A nanobody against a hemerythrin domain protein

The target was a hemerythrin HHE cation binding domain-containing protein from Eubacteriales, possibly a single domain of it: MRNLDLLRRQHDEILAIIGDIEGLIRKNDPAKTAPEMALAVNTLSGKLKMHLLSEDQHLYPALMDSSDPALKSTASDFYAEMGHLAETFAKFVQDYNVPAKILRDTGKFAADSKKVFDAVKNRISRESSRLYPLAEG

The starting binder was a nanobody of 117 residues: DVQLVESGGGVVQPGGSLRLSCVASGYPVSLLRVGWYRQAPGKEREKVAHINRYGFTEYADSAKGRFTISRDESKNTVYLQMNSLRPEDTAAYYCRAFILKLLALYWGQGTLVTVSS

Folding the sequences together gives this model.
Amino acid sequence: MRNLDLLRRQHDEILAIIGDIEGLIRKNDPAKTAPEMALAVNTLSGKLKMHLLSEDQHLYPALMDSSDPALKSTASDFYAEMGHLAETFAKFVQDYNVPAKILRDTGKFAADSKKVFDAVKNRISRESSRLYPLAEG
Amino acid sequence: DVQLVESGGGVVQPGGSLRLSCVASGYPVSLLRVGWYRQAPGKEREKVAHINRYGFTEYADSAKGRFTISRDESKNTVYLQMNSLRPEDTAAYYCRAFILKLLALYWGQGTLVTVSS
Repeated sequence: MRNLDLLRRQHDEILAIIGDIEGLIRKNDPAKTAPEMALAVNTLSGKLKMHLLSEDQHLYPALMDSSDPALKSTASDFYAEMGHLAETFAKFVQDYNVPAKILRDTGKFAADSKKVFDAVKNRISRESSRLYPLAEG
Repeated sequence: DVQLVESGGGVVQPGGSLRLSCVASGYPVSLLRVGWYRQAPGKEREKVAHINRYGFTEYADSAKGRFTISRDESKNTVYLQMNSLRPEDTAAYYCRAFILKLLALYWGQGTLVTVSS
């Protein structure tokens, strides 16, 4: 049985940083908050990389080696989606990893953040309810 | 750094075939998520096909049944076999690699495919 407690803790850390960025956006004072938002974007990037690495090294190899075709199919779908989400997130970080980039178009930053953060939250929820239970079997 | 070099583009008549190659250097292709994209003049770049680390493939609707993405790890190369080509397949074709654990994207310079009579 793999220890999924680390993966769940990483989820909590990711959600907390997302909440911090969302709170900064709600202040609607980007000239003042852009440095802190850029720092939080970079911190989120590091936490998400560590989480994806943890899953890629330990969780997915085990699921993909299963003899159960339904389990492999579910794991494969989650893995493909993780790849798509990770690519979208990498672009988001590149676009907003310093204050000047955020200030270039703060409305676009807020809109892009909402799309990416909603996708990450949805993914975390589905990992907890669907993917991780498969690994516990 | 990963570098990608596409080749195999050219001019072909409708119904013809081409095989595009994307040679990767600097990273094992077996650890990459690799995709083919295309951009026709005046249009946005669109996904055509991709292959993940485990060999699973996905195709755009326009490519299903006609195009096949594959990987040769010994040559560190990803291929796109394009059959039954149509004039609407005319575009610049780009290879893109993504390294999941680094959250890093790499593009090739592209290879031009022209389908005309």

Residues are numbered sequentially along each chain, not by an antibody scheme. Every structure and binding effect described here was computed rather than measured.

The site lay on the target's helices, with Lys49, Leu53, Asp56 and Met64 along one stretch, and Ser76, Tyr79, His84, Ala86, Glu87 and Ala90 along another. The starting nanobody set CDR2 around Met64 and Tyr79 and laid hydrophobic CDR3 residues around Ala86, while its Arg33 and Arg96 formed salt bridges with target Glu87. This design served as the first lead.

The first mutant, F56L, replaced a CDR2 phenylalanine that rested on target Met64 and Ser76. The prediction placed it level with the current lead, and it was not kept. Leucine retained Ser76 but lost Met64, while binder Leu100 picked up target Leu52. The aromatic ring therefore seemed dispensable.

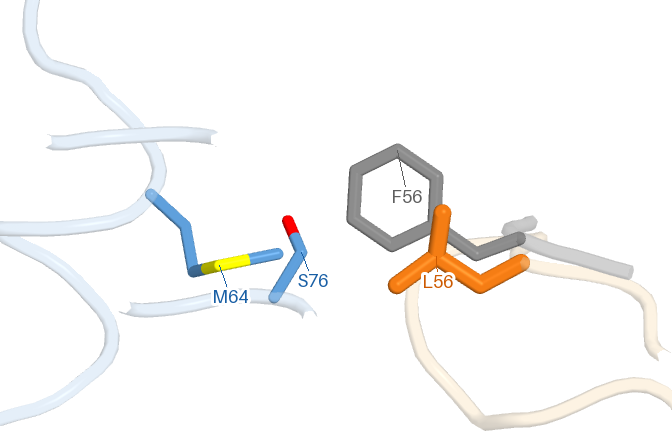
F56L beside target Met64 and Ser76, with the old side chain in gray, the new one in orange and target residues in blue. Each close-up shows one of several predicted models, with close polar atoms joined by dashes; a bond that most other predictions lack is treated as absent in the text.

Y54N changed a CDR2 tyrosine that lay against target Met64 and Tyr79. Its computed effect on binding was unfavorable. The mutant could not be placed reliably on the target, so its contacts were unknown, but a short amide probably could not cover the surface that the ring had.

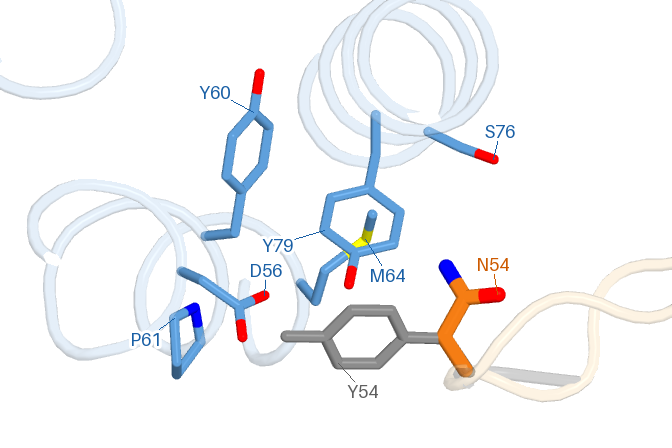
Y54N laid onto the earlier design's pose, near target Tyr60, Met64 and Tyr79.

K101D reversed the charge of a CDR3 lysine that touched target Leu53. It was expected to come out level with the current lead, and lysine stayed. Aspartate still touched Leu53 but brought its negative charge close to target Asp56. Any benefit of a shorter side chain may have been offset by that repulsion.

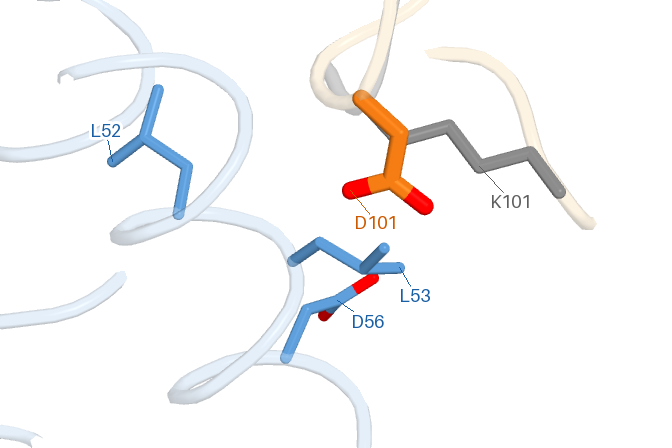
K101D with target Leu52, Leu53 and Asp56.

N52K replaced a CDR2 asparagine that sat against target Tyr79. The modelled association was disfavored relative to the current lead. No dependable structure emerged, though a long, charged side chain may have been hard to accommodate beside the target's ring.

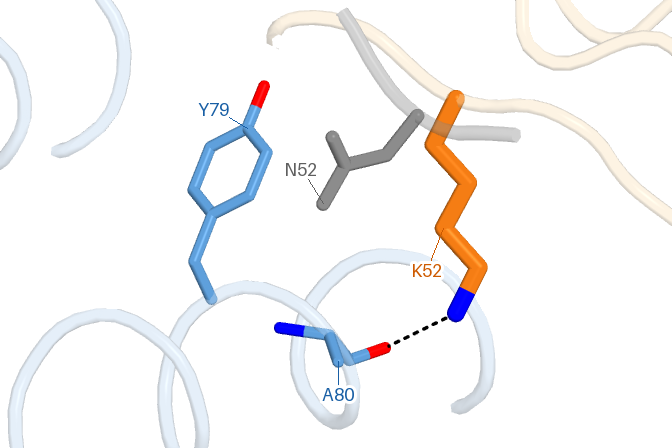
N52K with target Tyr79 and Ala80.

R53H exchanged the CDR2 arginine that formed a salt bridge with target Asp56. The substitution was predicted to weaken binding. Its contacts remained uncertain, but histidine is shorter and mostly uncharged, and would plausibly engage Asp56 less well.

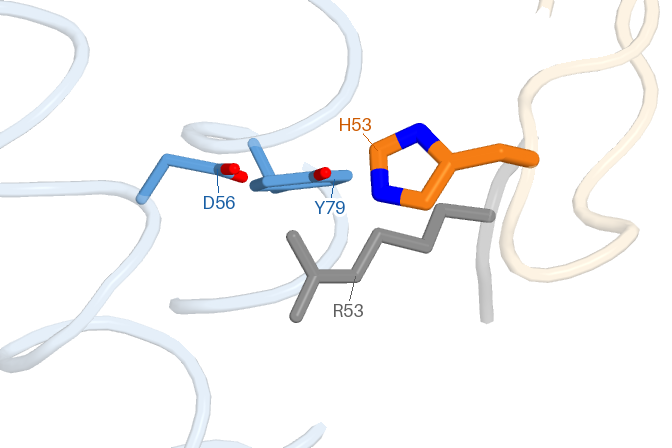
R53H with target Asp56 and Tyr79.

F56Q put an amide in place of the phenylalanine lying on target Met64 and Ser76. The calculation placed it above the current lead, and it was carried forward. Gln56 made a hydrogen bond to the backbone of Ser76. Since leucine had changed little, the gain probably came from this polar contact rather than from removal of the ring alone.

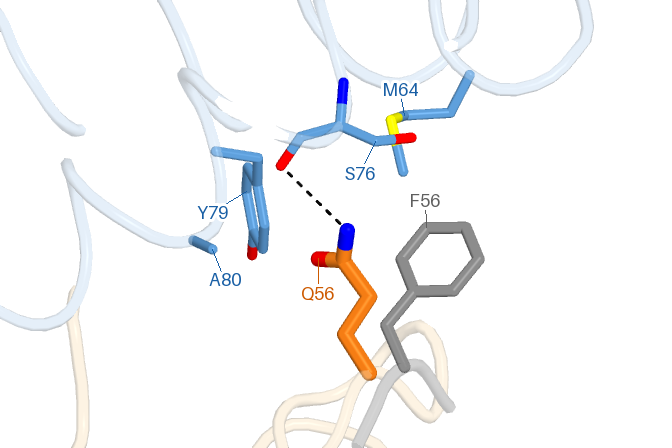
F56Q with target Met64, Ser76, Tyr79 and Ala80.

N52V, made on the lead that now carried Gln56, altered the asparagine next to target Tyr79. The predicted effect was unfavorable, and the binding geometry was unresolved. With both lysine and the compact, branched valine faring worse, the position appeared to prefer asparagine's small polar group, perhaps for the shape of the loop.

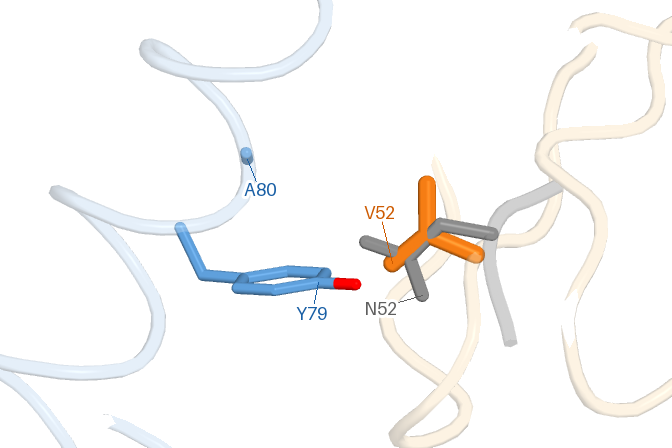
N52V with target Tyr79 and Ala80.

E58H replaced a CDR2 glutamate that leaned on target His84 and hydrogen-bonded to it. If tested, this mutant would be expected to fall behind the current lead. It gave no trustworthy arrangement to inspect, but a carboxylate was probably a better partner for His84 than a second imidazole.

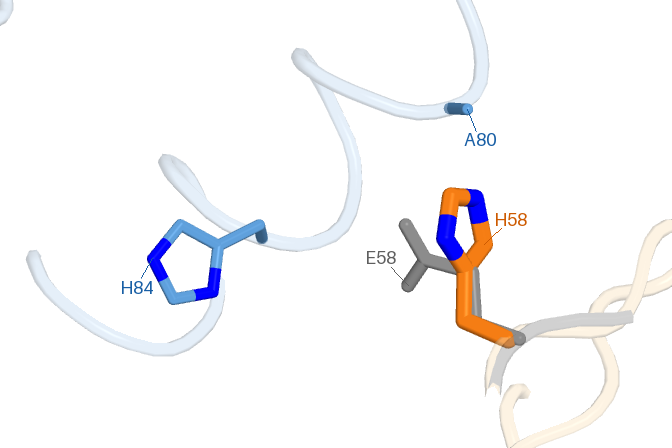
E58H with target Ala80 and His84.

F98V shortened a CDR3 residue whose ring covered target Ala86, Glu87 and Ala90. Association was computed to be less favorable than for the current lead, and the mutant's placement was uncertain. Alanines leave a shallow stretch on a helix, which a broad ring could plausibly fill better than valine.

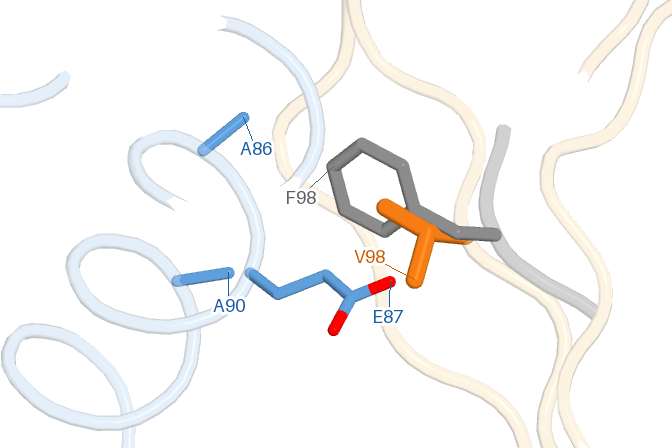
F98V with target Ala86, Glu87 and Ala90.

R53Y put a phenol in place of the arginine paired with target Asp56. It was predicted to weaken binding greatly. No convincing complex was obtained, although the result agreed with that for histidine: a rigid ring seemed a poor substitute for a long, flexible, positively charged hydrogen-bond donor.

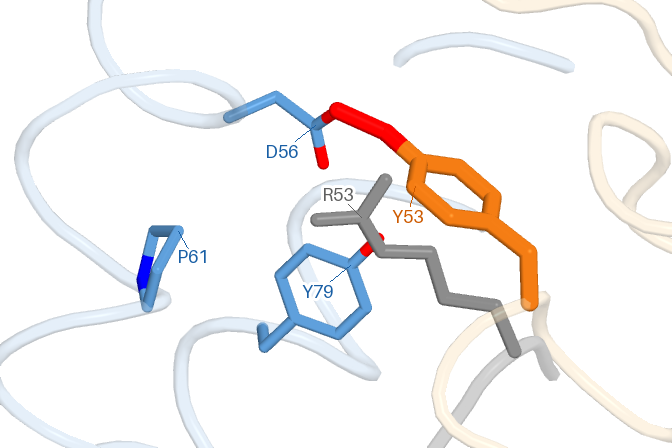
R53Y with target Asp56, Pro61 and Tyr79.

K101S shortened the CDR3 lysine, which in the current lead only grazed target Lys49 and Leu53. The prediction placed it far above that lead, and Ser101 joined Gln56. Serine settled against Leu53. Elsewhere, binder Arg53 gained a hydrogen bond to the backbone of target Asp56, and binder Tyr54 and Leu100 reached target Tyr60 and Tyr79 respectively, while binder Arg33 stopped packing against target His84. A small neutral residue may have let the loops seat better, without the repulsion that aspartate brought.

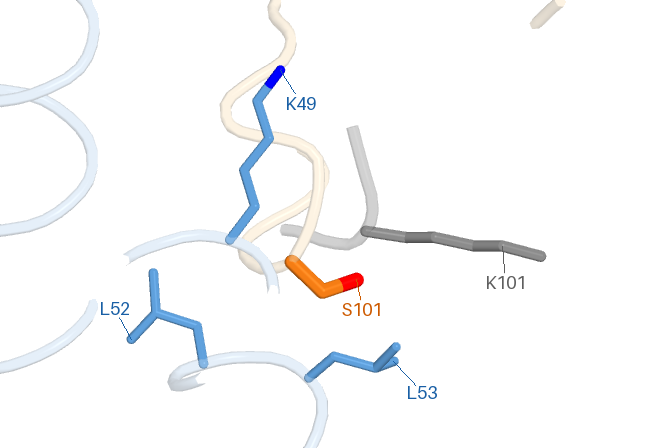
K101S with target Lys49, Leu52 and Leu53.

Y54R replaced the tyrosine that now spanned target Tyr60, Met64 and Tyr79. Its modelled effect on binding was unfavorable. Arginine kept Met64 and Tyr79 but lost Tyr60. Binder Asn52 and Arg53 no longer packed against Tyr79, and Arg53 traded its bond to the target's Asp56 backbone for one to Tyr79. New contacts from binder His50 to target His84 and Glu87 apparently did not make up for the looser packing.

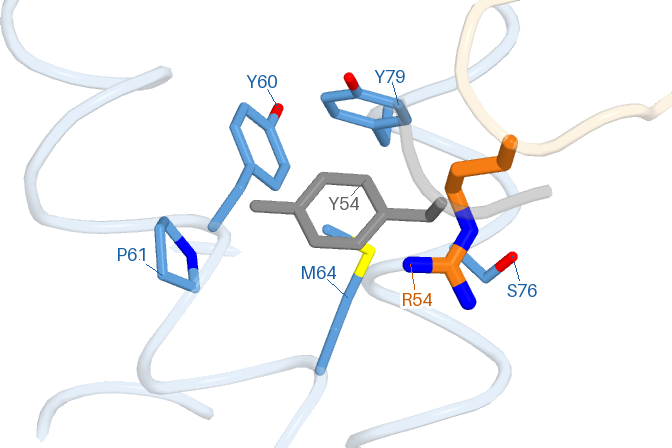
Y54R with target Tyr60, Met64, Ser76 and Tyr79.

R33N changed the CDR1 arginine that lay over target Gly83, hydrogen-bonded to His84 and formed a salt bridge with Glu87. It was expected to come out far behind the current lead. Asparagine merely brushed target Tyr79. Although binder Leu103 gained target Leu52, binder Arg53, Gln56 and Glu58 each lost a hydrogen bond to the target, suggesting that Arg33 also helped hold CDR2 in position.

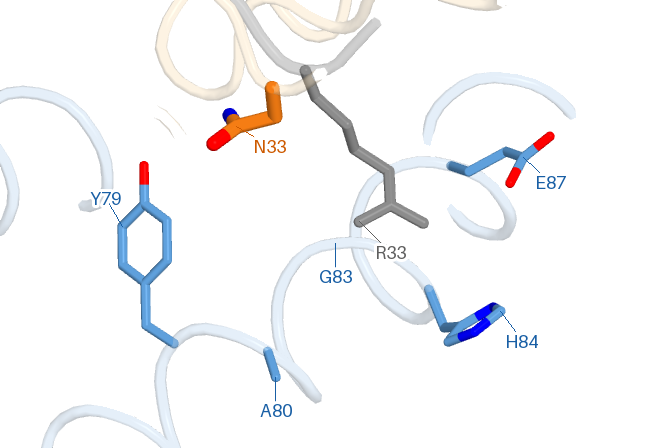
R33N with target Tyr79, Gly83, His84 and Glu87.

L105F enlarged a CDR3 leucine that had touched target Glu87 at the start but had no consistent contact in the current lead. Its predicted association was favored over that lead, and the substitution was kept. Phe105 lay against target Glu87 and Ala90, while binder Gln56 and Leu100 gave up packing on target Ser76 and Tyr79 respectively. The larger ring probably reached a helix surface that leucine met only loosely.

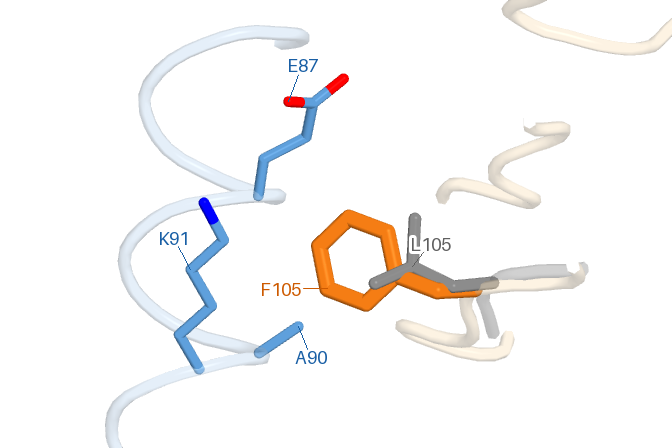
L105F with target Glu87, Ala90 and Lys91.

R53N shortened the arginine that by now bonded to the backbone of target Asp56 and rested on Tyr79. It was computed to weaken binding greatly. Asparagine made a hydrogen bond to Tyr79 instead. Binder Arg33 also bonded to Tyr79 and lost its salt bridge with target Glu87, and binder Leu100 shifted from target Met82 and Ala86 to Leu52 and Asp56. Together with histidine and tyrosine, this suggested a need for arginine's reach and charge.

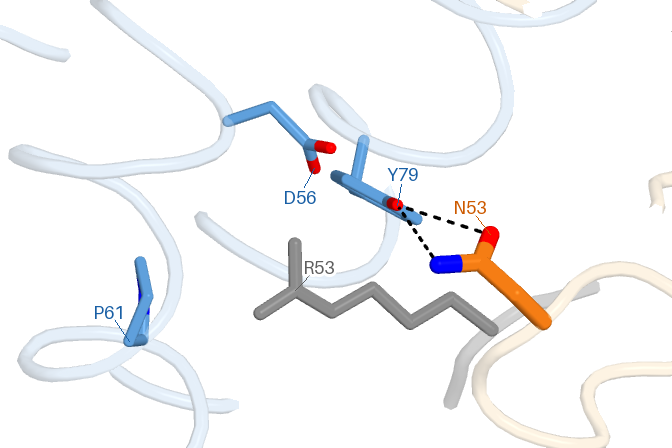
R53N with target Asp56, Pro61 and Tyr79.

Y54V set a small hydrophobic residue where tyrosine covered target Tyr60, Met64 and Tyr79. The calculation placed it far below the current lead. Valine touched only Tyr79, against which binder Asn52 and Arg53 ceased to pack, though binder Leu100 gained target Leu52. Hydrophobicity without the breadth of the ring seemed insufficient.

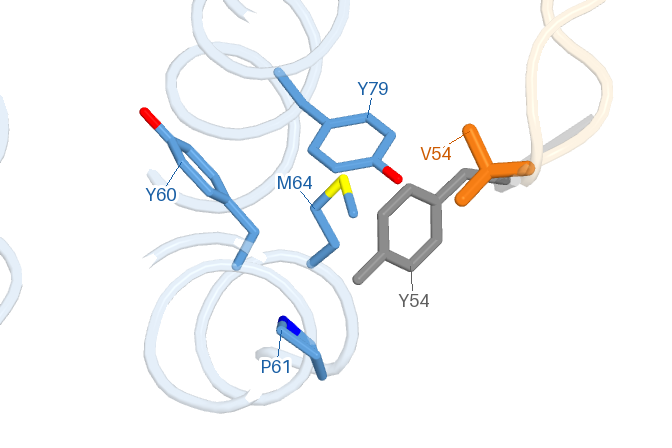
Y54V with target Tyr60, Pro61, Met64 and Tyr79.

Y54R was then made on the lead containing Phe105, again replacing the ring on target Tyr60, Met64 and Tyr79. The predicted effect was unfavorable. Arginine kept Met64 and Tyr79 and formed a salt bridge with target Asp65, but lost Tyr60. Binder Asn52 and Arg53 lost their packing on Tyr79, although Arg53 gained a hydrogen bond to it, and binder Gln56 lost its bond to the target's Ser76 backbone. The new ion pair apparently could not repay these losses.

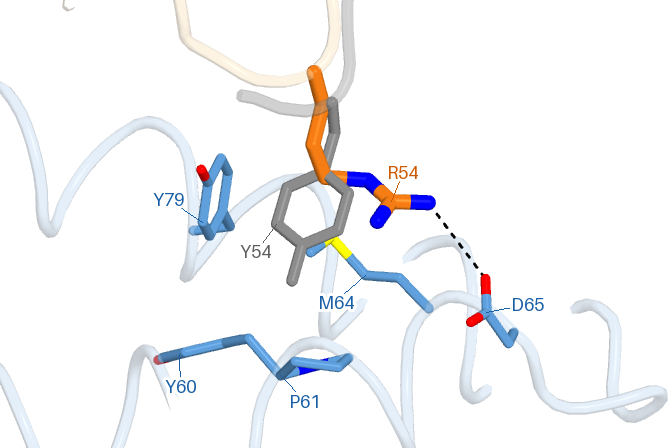
Y54R with target Tyr60, Met64, Asp65 and Tyr79.

The best design carried F56Q, K101S and L105F. It was predicted to bind far better than the starting nanobody, with moderate confidence in the modelled interface.

Its sequence was: DVQLVESGGGVVQPGGSLRLSCVASGYPVSLLRVGWYRQAPGKEREKVAHINRYGQTEYADSAKGRFTISRDESKNTVYLQMNSLRPEDTAAYYCRAFILSLLAFYWGQGTLVTVSS

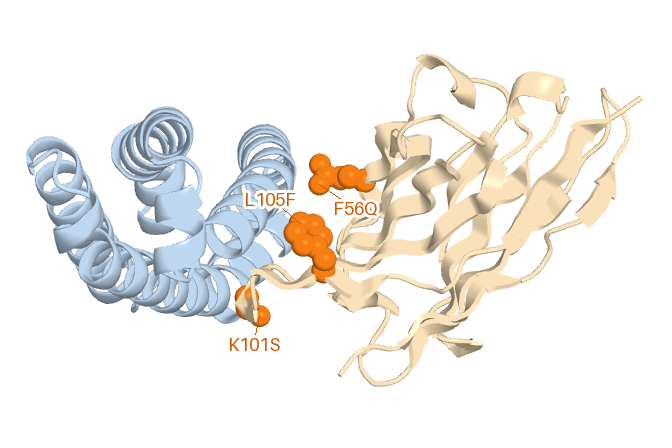
The final complex, with the target in pale blue, the binder in pale orange and the side chains changed by F56Q, K101S and L105F as orange spheres.

Around target His84 and Glu87, the predictions favored charged partners flanked by hydrophobic packing. Binder Arg33 and Arg96 paired with Glu87, binder Glu58 bonded to His84, and binder Phe98 and Phe105 covered target Glu87 and Ala90. Binder Leu100 and Leu103 packed around target Ala86, though they, like Arg96, were never varied. Around target Tyr79, the predictions favored a binder with a small amide at 52, a long arginine at 53 reaching target Asp56, and a broad aromatic ring at 54 across target Tyr60 and Met64. They also favored neutral polar residues at two positions: glutamine at 56 to bond with target Ser76, and a small serine at 101 beside target Leu53.

The predictions argued against shortening binder positions 33, 53, 54 or 98, placing rings at 53 or histidine at 58, putting lysine or valine at 52, and trading the ring at 54 for a positive charge, even one that found a salt bridge.